Q: What is the starting design, and how does it sit on its target?

A: It is a 63-residue minibinder against a heme NO-binding protein from Phycisphaerae.

Target: MYGMVNQAIEAMVTEKFGAPQWELIKARAGVEDPAFVMMKQYPDAVTYALATAVAEHMNMPIADVLHAFGVYWIEFAGKGPWGKLMKASGSNTYELLGALDAMHTRIAVSFPALEPPSFRVEPRDGGLLLEYRSHRPGLAPFVLGLVQGVGNMYGEHLDIKQIAAKDAGAPCDAFMVRTRPANTSE

Starting binder: MEEIFAELERLMLLFLMILAQFAESQYDKLKEDGFTEEELEEILKEAKEAKKMYEDAEKEAQQ

A model of the two together, with the target as the first chain:
Amino acid sequence: MYGMVNQAIEAMVTEKFGAPQWELIKARAGVEDPAFVMMKQYPDAVTYALATAVAEHMNMPIADVLHAFGVYWIEFAGKGPWGKLMKASGSNTYELLGALDAMHTRIAVSFPALEPPSFRVEPRDGGLLLEYRSHRPGLAPFVLGLVQGVGNMYGEHLDIKQIAAKDAGAPCDAFMVRTRPANTSE
Amino acid sequence: MEEIFAELERLMLLFLMILAQFAESQYDKLKEDGFTEEELEEILKEAKEAKKMYEDAEKEAQQ
């Protein structure tokens, strides 16, 4: 696993819980590395041990860890050039997700040897139907976290309902996504 | 758990590649919209790195 994933786990824990908690989590995971290098490969077991230690230390199901990680990664990206680029791609959650779907299609045509996970979005009932297809079950919480992070970036409240689950025998995970301004009745 | 994080890595890299393809295709327009050449070149450099990491991660997941 590339150190990019381990760096993102460190950054999330440090920002949300503080550096002392990160040191406790590393100790729980048996990780001795003082820092992770983005482009360096590490044993997959290191990432697995870190994620498990976060879940155990914070008393969270792994699905909640994945969701929080998805939210954080989009919010973190939103502060730099990648966030500026996302906002240039769309002015709200609906527009960005639609633009990502169109650009994902171009990647599949340009690099047919890559078999990437697929996203499809289409207008439905005044919101978006989002379909996520992958070879592996269990990543839906991370995808939902990414979408929630996009909503946070635009200051929009998201109402997201899963309407199909691959784990329940559906051909893909599917979600209804609706938005409203975040400054309403809260 | 191990398969979930391998897929997560590929998704993170795919997301970067998608956005970088947008930046490449719209390069001159993004400069007109206030991106610096340095910002755009940094995005494209990171995307080239992400593409290689994605290809390596994809091969590993298939084995």
């Amino acid at each position: 696993m590339y150190g990019m994933v381990n760096q993102a786990i460190e950054a999330m824990v440090t920002e949300k819980f503080g550096a002392p908690q990160w040191e406790l989590i590393k100790a729980r995971a048996g990780v001795e590395d003082p820092a992770f290098v983005m482009m360096k490969q590490y044993p997959d077991a290191v990432t697995y041990a870190l994620a498990t230690a976060v879940a155990e230390h914070m008393n969270m199901p792994i699905a909640d860890v994945l969701h929080a990680f998805g939210v954080y990664w989009i919010e973190f990206a939103g502060k730099g050039p990648w966030g500026k680029l996302m906002k240039a791609s769309g002015s709200n959650t609906y527009e960005l997700l639609g633009a990502l779907d169109a650009m994902h299609t171009r990647i599949a045509v340009s690099f047919p040897a890559l078999e990437p996970p697929s996203f499809r979005v289409e207008p439905r009932d005044g919101g978006l139907l989002l379909e996520y297809r992958s070879h592996r079950p269990g990543l839906a919480p991370f995808v939902l976290g990414l979408v929630q992070g996009v909503g946070n970036m635009y200051g929009e409240h998201l109402d997201i309902k899963q309407i199909a689950a691959k784990d329940a025998g559906a051909p893909c995970d599917a979600f209804m996504v609706r938005t409203r301004p975040a400054n309403t009745s809260e | 758990m191990e398969e979930i994080f391998a897929e997560l890595e590929r998704l993170m890299l795919l997301f970067l590649m998608i956005l970088a393809q947008f930046a490449e295709s719209q390069y001159d327009k993004l400069k007109e919209d206030g991106f610096t050449e340095e910002e755009l070149e940094e995005i494209l450099k990171e995307a080239k790195e992400a593409k290689k990491m994605y290809e390596d991660a994809e091969k590993e997941a298939q084995q």

The binder has two helices. The first lays nonpolar side chains, including L8, L11, M12, F15 and L19, against the target's F69, W73, W82, L100 and F142. The second runs past the target's K84, M39 and Y2. All structures and binding outcomes here are computed, not measured. Each round modifies the incumbent, the best design so far.

Q: What does F22Y do in the first round?

A: Predicted affinity holds steady. The binder's ring gains a hydroxyl and stays against the target's L85 and M103, while losing A88 and S89. The starting design remains the incumbent.

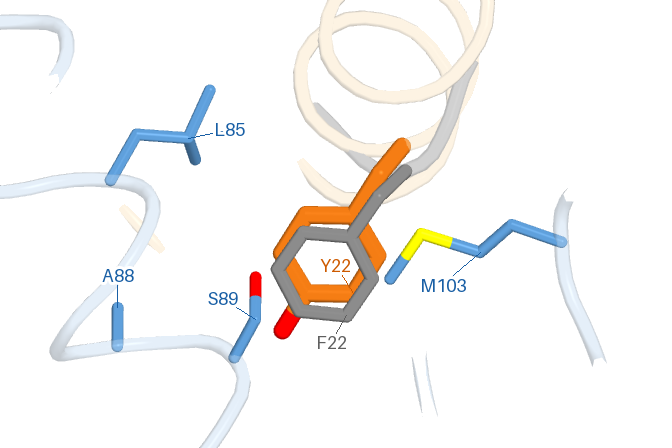
F22Y near the target's L85, A88, S89 and M103, with the old side chain gray, the new one orange and target residues blue. Here and below, any dashes link polar atoms that lie close in one sampled model; some don't hold up in repeat predictions, and the text doesn't count them.

Q: And L8W together with Y54T?

A: The predicted effect is neutral, so neither is kept. Tryptophan retains leucine's contacts with the target's F69, L139 and F142 and adds V5 and I9, suggesting room for a larger nonpolar group. On the second helix, threonine touches the target's F111, whereas tyrosine met L114.

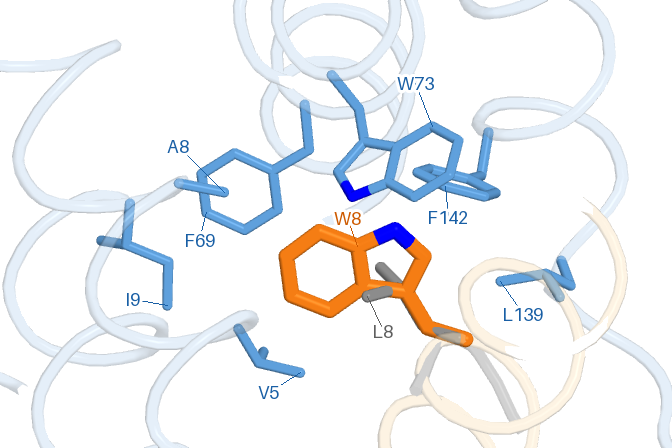
L8W among the target's V5, I9, F69, L139 and F142.

Q: How does L19M fare?

A: It leaves predicted affinity level and is dropped. Methionine still meets the target's W82 and M86 but trades L100 for L85, apparently an even exchange of hydrophobic contacts.

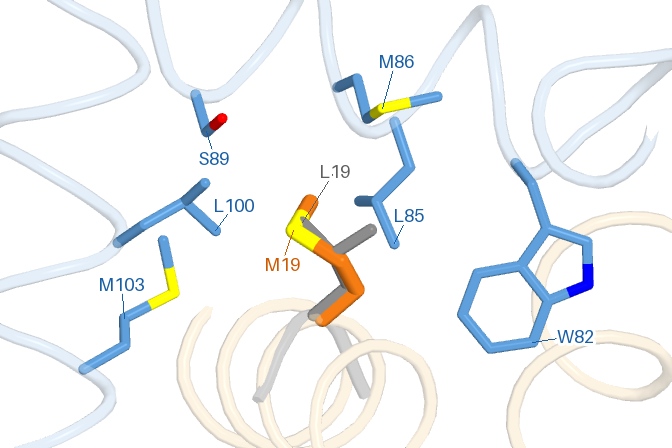
L19M with the target's W82, L85, M86 and L100.

Q: What about E58Y, late in the second helix?

A: The predicted effect is negligible, and the incumbent stays. Glutamate only grazes the target's E115, while tyrosine rests against L114. Elsewhere, the binder's G34 loses its backbone hydrogen bond to the target's K84.

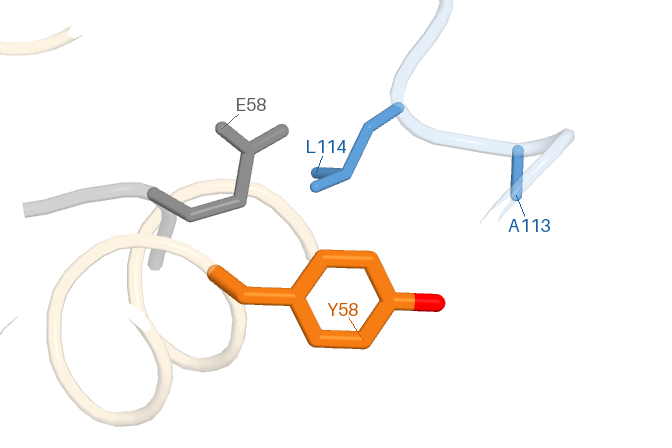
E58Y near the target's A113 and L114, with the old binder laid onto the new pose.

Q: What comes of pairing L13Y with E39M?

A: Predicted affinity is essentially unchanged, and both are set aside. The binder's residue 13 switches from the target's M4 to Y2. Methionine at 39 cannot form glutamate's salt bridge with the target's K84, though it still lies against that lysine.

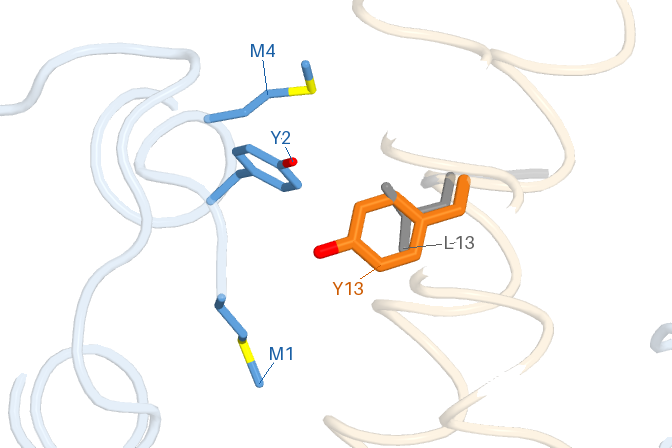
L13Y beside the target's M1, Y2 and M4.

Q: What happens when E49K reverses a charge?

A: The predicted effect is neutral, so glutamate stays. Both side chains lean on the target's uncharged M39, a contact that probably depends little on charge.

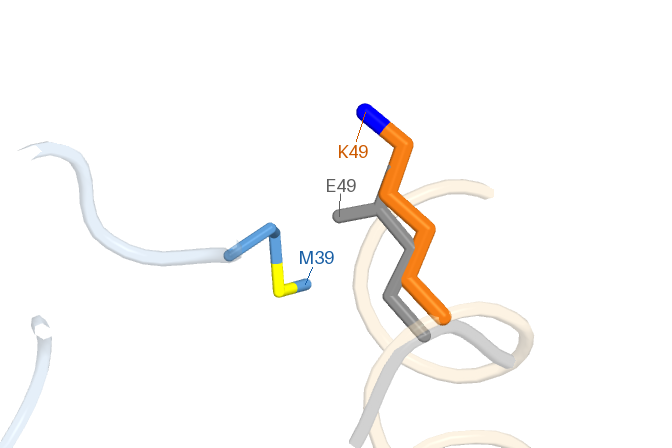
E49K next to the target's M39.

Q: What does E58H give?

A: Predicted affinity neither rises nor falls appreciably. Histidine goes beyond glutamate's glancing contact, touching the target's L114 and E115 and hydrogen bonding to the backbone of A113. Meanwhile, the binder's E7 loses its hydrogen bond to the target's S134. The substitution is not adopted.

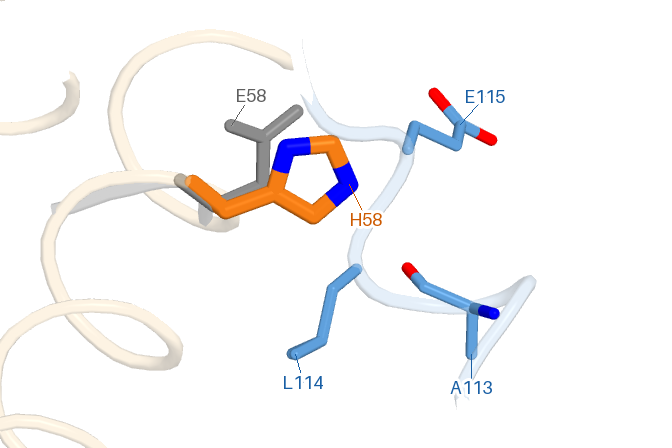
E58H with the target's A113, L114 and E115.

Q: And I18V, in the first helix?

A: It makes no real difference to predicted affinity and is not kept. Valine is a carbon shorter, yet reaches the same target residues: L100, M103, H104 and I107.

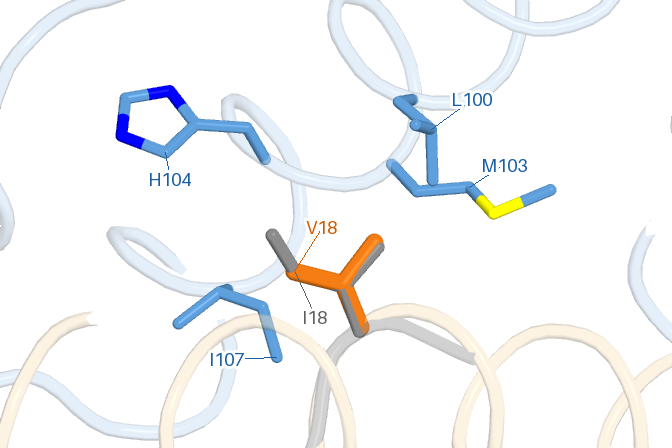
I18V among the target's L100, M103, H104 and I107.

Q: How does L8K turn out?

A: Predicted affinity falls, and leucine stays. The complex cannot be modelled reliably, so lysine's contacts are unknown. Leucine sits among the target's F69, L139 and F142, and burying a charge there is probably costly. That fits the earlier tolerance of tryptophan, which is bulky but uncharged.

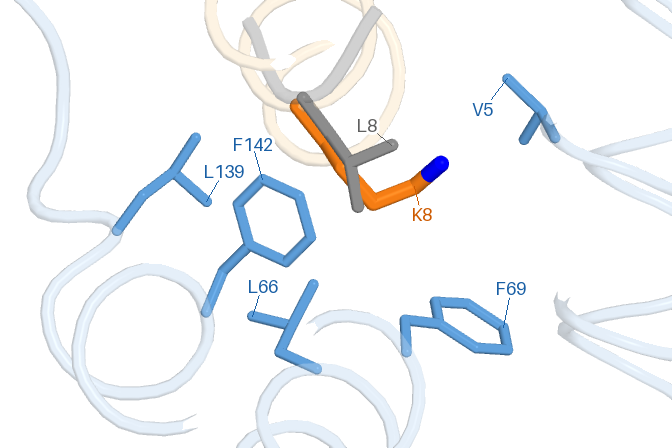
L8K with the target's V5, L66, F69, L139 and F142.

Q: What is the result of E58N?

A: Predicted affinity stays flat, leaving the incumbent in place. Asparagine gives up glutamate's brush with the target's E115 and hydrogen bonds to the A113 backbone. With tyrosine and histidine also neutral, this binder position seems to contribute little.

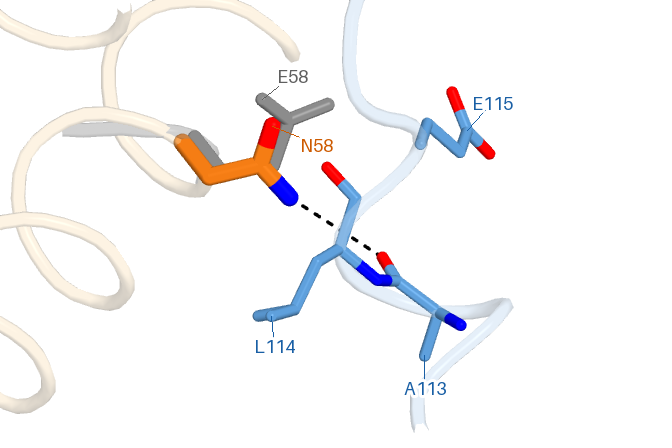
E58N near the target's A113, L114 and E115.

Q: What about E3Q, near the binder's start?

A: The predicted effect is neutral, and it is dropped. Glutamate lies against the target's R136, whereas glutamine hardly reaches it. Having a negative charge beside that arginine appears dispensable in this design.

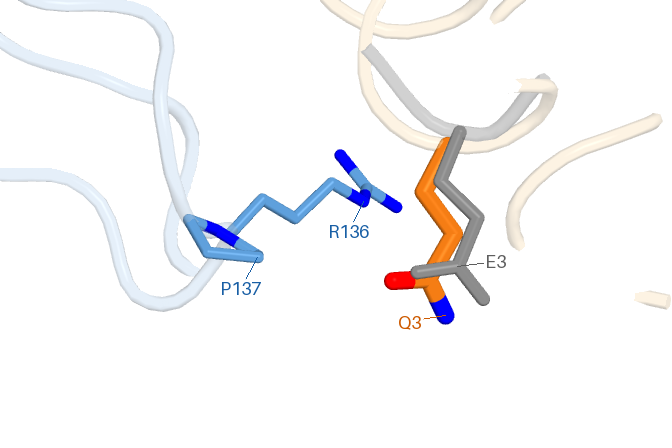
E3Q beside the target's R136 and P137.

Q: And E3D combined with G34W?

A: Together they leave predicted affinity where it is, so neither carries forward. Aspartate preserves the contact with the target's R136. In the binder's loop, tryptophan keeps glycine's backbone hydrogen bond to the target's K84 and adds contacts with K87 and A88. The binder's neighboring F35 loses A88, which may offset the gain.

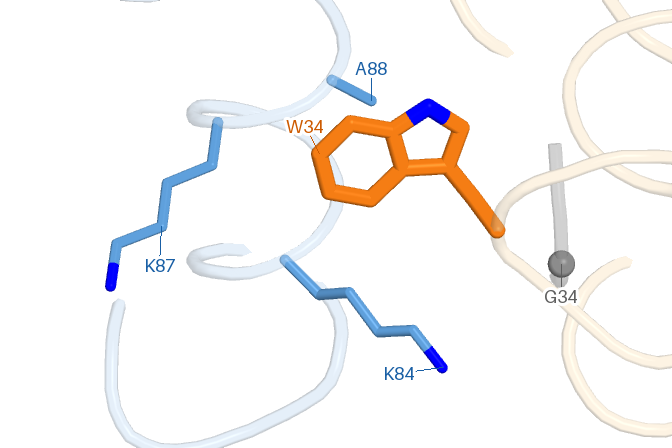
G34W with the target's K84, K87 and A88.

Q: What does L16M do?

A: Predicted affinity rises, and this design becomes the incumbent. Both leucine and methionine lie against the target's W73 and W82, so the contacts alone do not explain the gain. A flexible, sulfur-containing side chain may fit those aromatic rings better. Elsewhere, the binder's E39 picks up the target's P81, and the binder's L30 leaves L85.

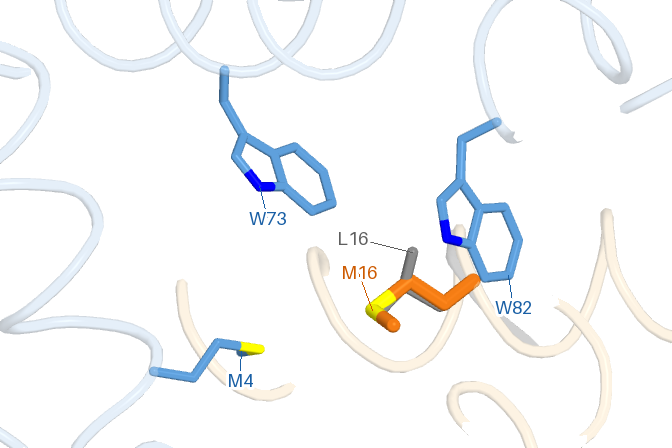
L16M with the target's M4, W73 and W82.

Q: How do E9L and F15I fare together?

A: The predicted effect is positive, and both join L16M in the incumbent. Leucine at 9 gives up glutamate's hydrogen bond to the target's Y2 backbone, but keeps contact with its M1 and V5 and now rests against Y2. Isoleucine at 15 retains the target's W73 while losing I74, M86 and L100. Leucine may suit its largely nonpolar surroundings better, or the smaller isoleucine may relieve crowding. Neither is tested alone, so the credit belongs to the pair.

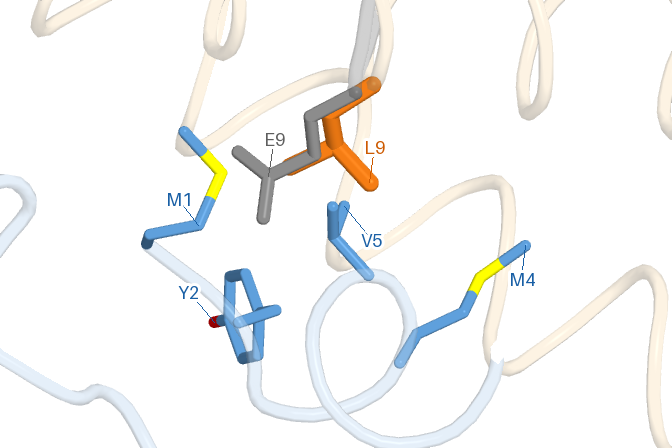
E9L near the target's M1, Y2, M4 and V5.

Q: What happens with F5P?

A: Predicted affinity is little changed, and phenylalanine stays. Proline keeps the target's T47 and exchanges A51 and L66 for M1 and Y48. Proline usually disrupts helices, but is probably tolerated here because it sits near the start of one.

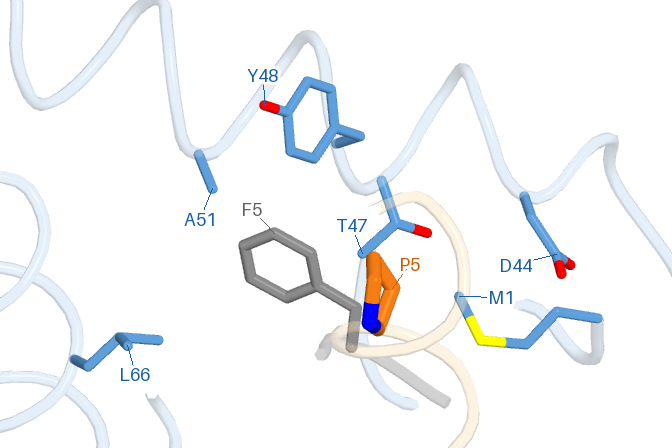
F5P among the target's M1, T47, Y48, A51 and L66.

Q: And E39L?

A: Predicted affinity falls sharply, so it is rejected. Leucine still touches the target's P81, but the salt bridge to K84 disappears, as does the close packing between the binder's E46 and the target's W82. The lost bridge may matter, yet E39M also removed it without a net penalty, alongside L13Y in an earlier design. Methionine stayed against K84 and leucine does not, so losing that contact altogether may be the problem.

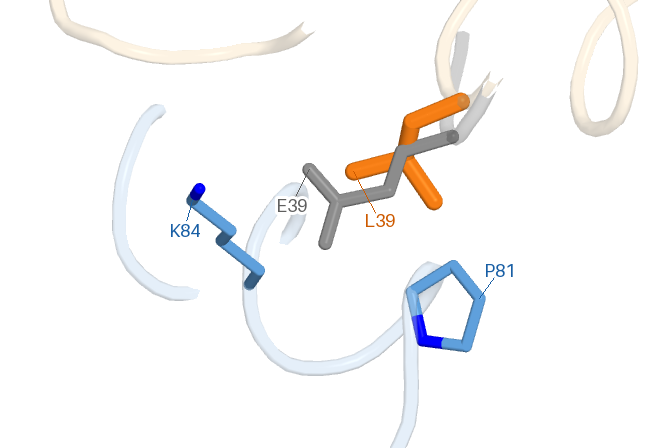
E39L beside the target's P81 and K84.

Q: What does M1S do at the binder's tip?

A: Its predicted effect is positive, and it is kept. Methionine lies against the target's Y48 and I62, while serine only skims Y48. Nearby, the binder's E2 gains the target's A45, and the binder's F5 and L9 gain the target's M1 and M4, respectively, though L9 loses Y2. A smaller first residue may let this end of the helix settle more favorably.

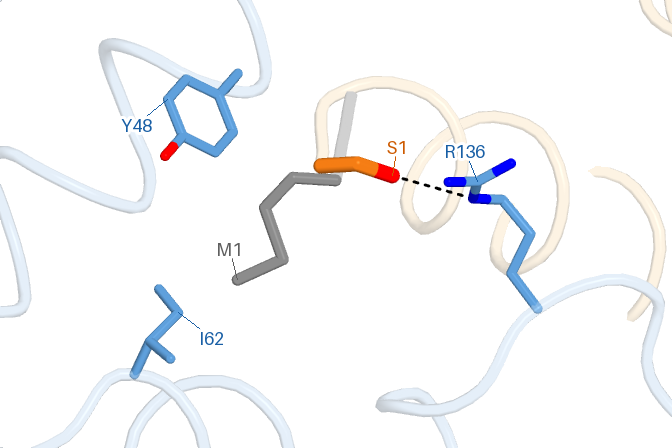
M1S with the target's Y48, I62 and R136.

Q: Which design is best overall?

A: The one carrying M1S, E9L, F15I and L16M. Its predicted affinity is far above the starting design's, and its interface is modelled with confidence.

Final binder: SEEIFAELLRLMLLIMMILAQFAESQYDKLKEDGFTEEELEEILKEAKEAKKMYEDAEKEAQQ

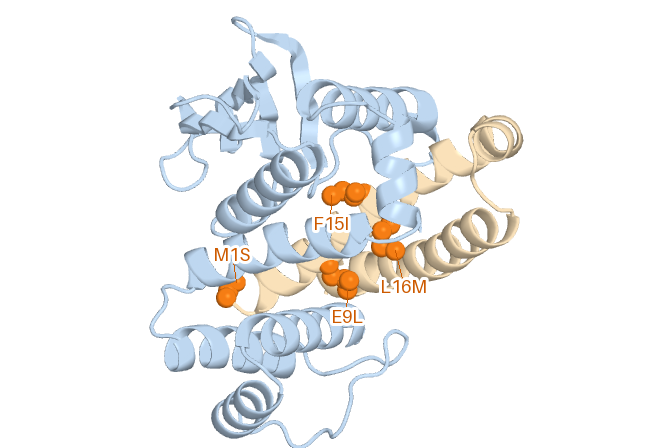
The whole final complex, with the target pale blue, the binder pale orange and the side chains that differ from the start as orange spheres.

Q: What does this target want from a binder?

A: The predictions favor a helix with a long nonpolar face. The binder's L8, L11 and M12 cover the target's patch around F69 and F142, while I18, L19 and F22 cover the region around L85, L100 and M103. Modest substitutions at 18, 19 and 22 are tolerated, and positions 11 and 12 are untested.

Methionine is favored at binder position 16, against the target's W73 and W82. So are leucine at 9 and isoleucine at 15 as a pair, and a small serine at 1. On the second helix, glutamate at 39 is the best-supported choice, pairing with the target's K84.

The predictions argue against lysine in the hydrophobic site at binder position 8, and strongly against leucine at 39. Extra contacts at the edge, such as those from position 58, bring no predicted gain.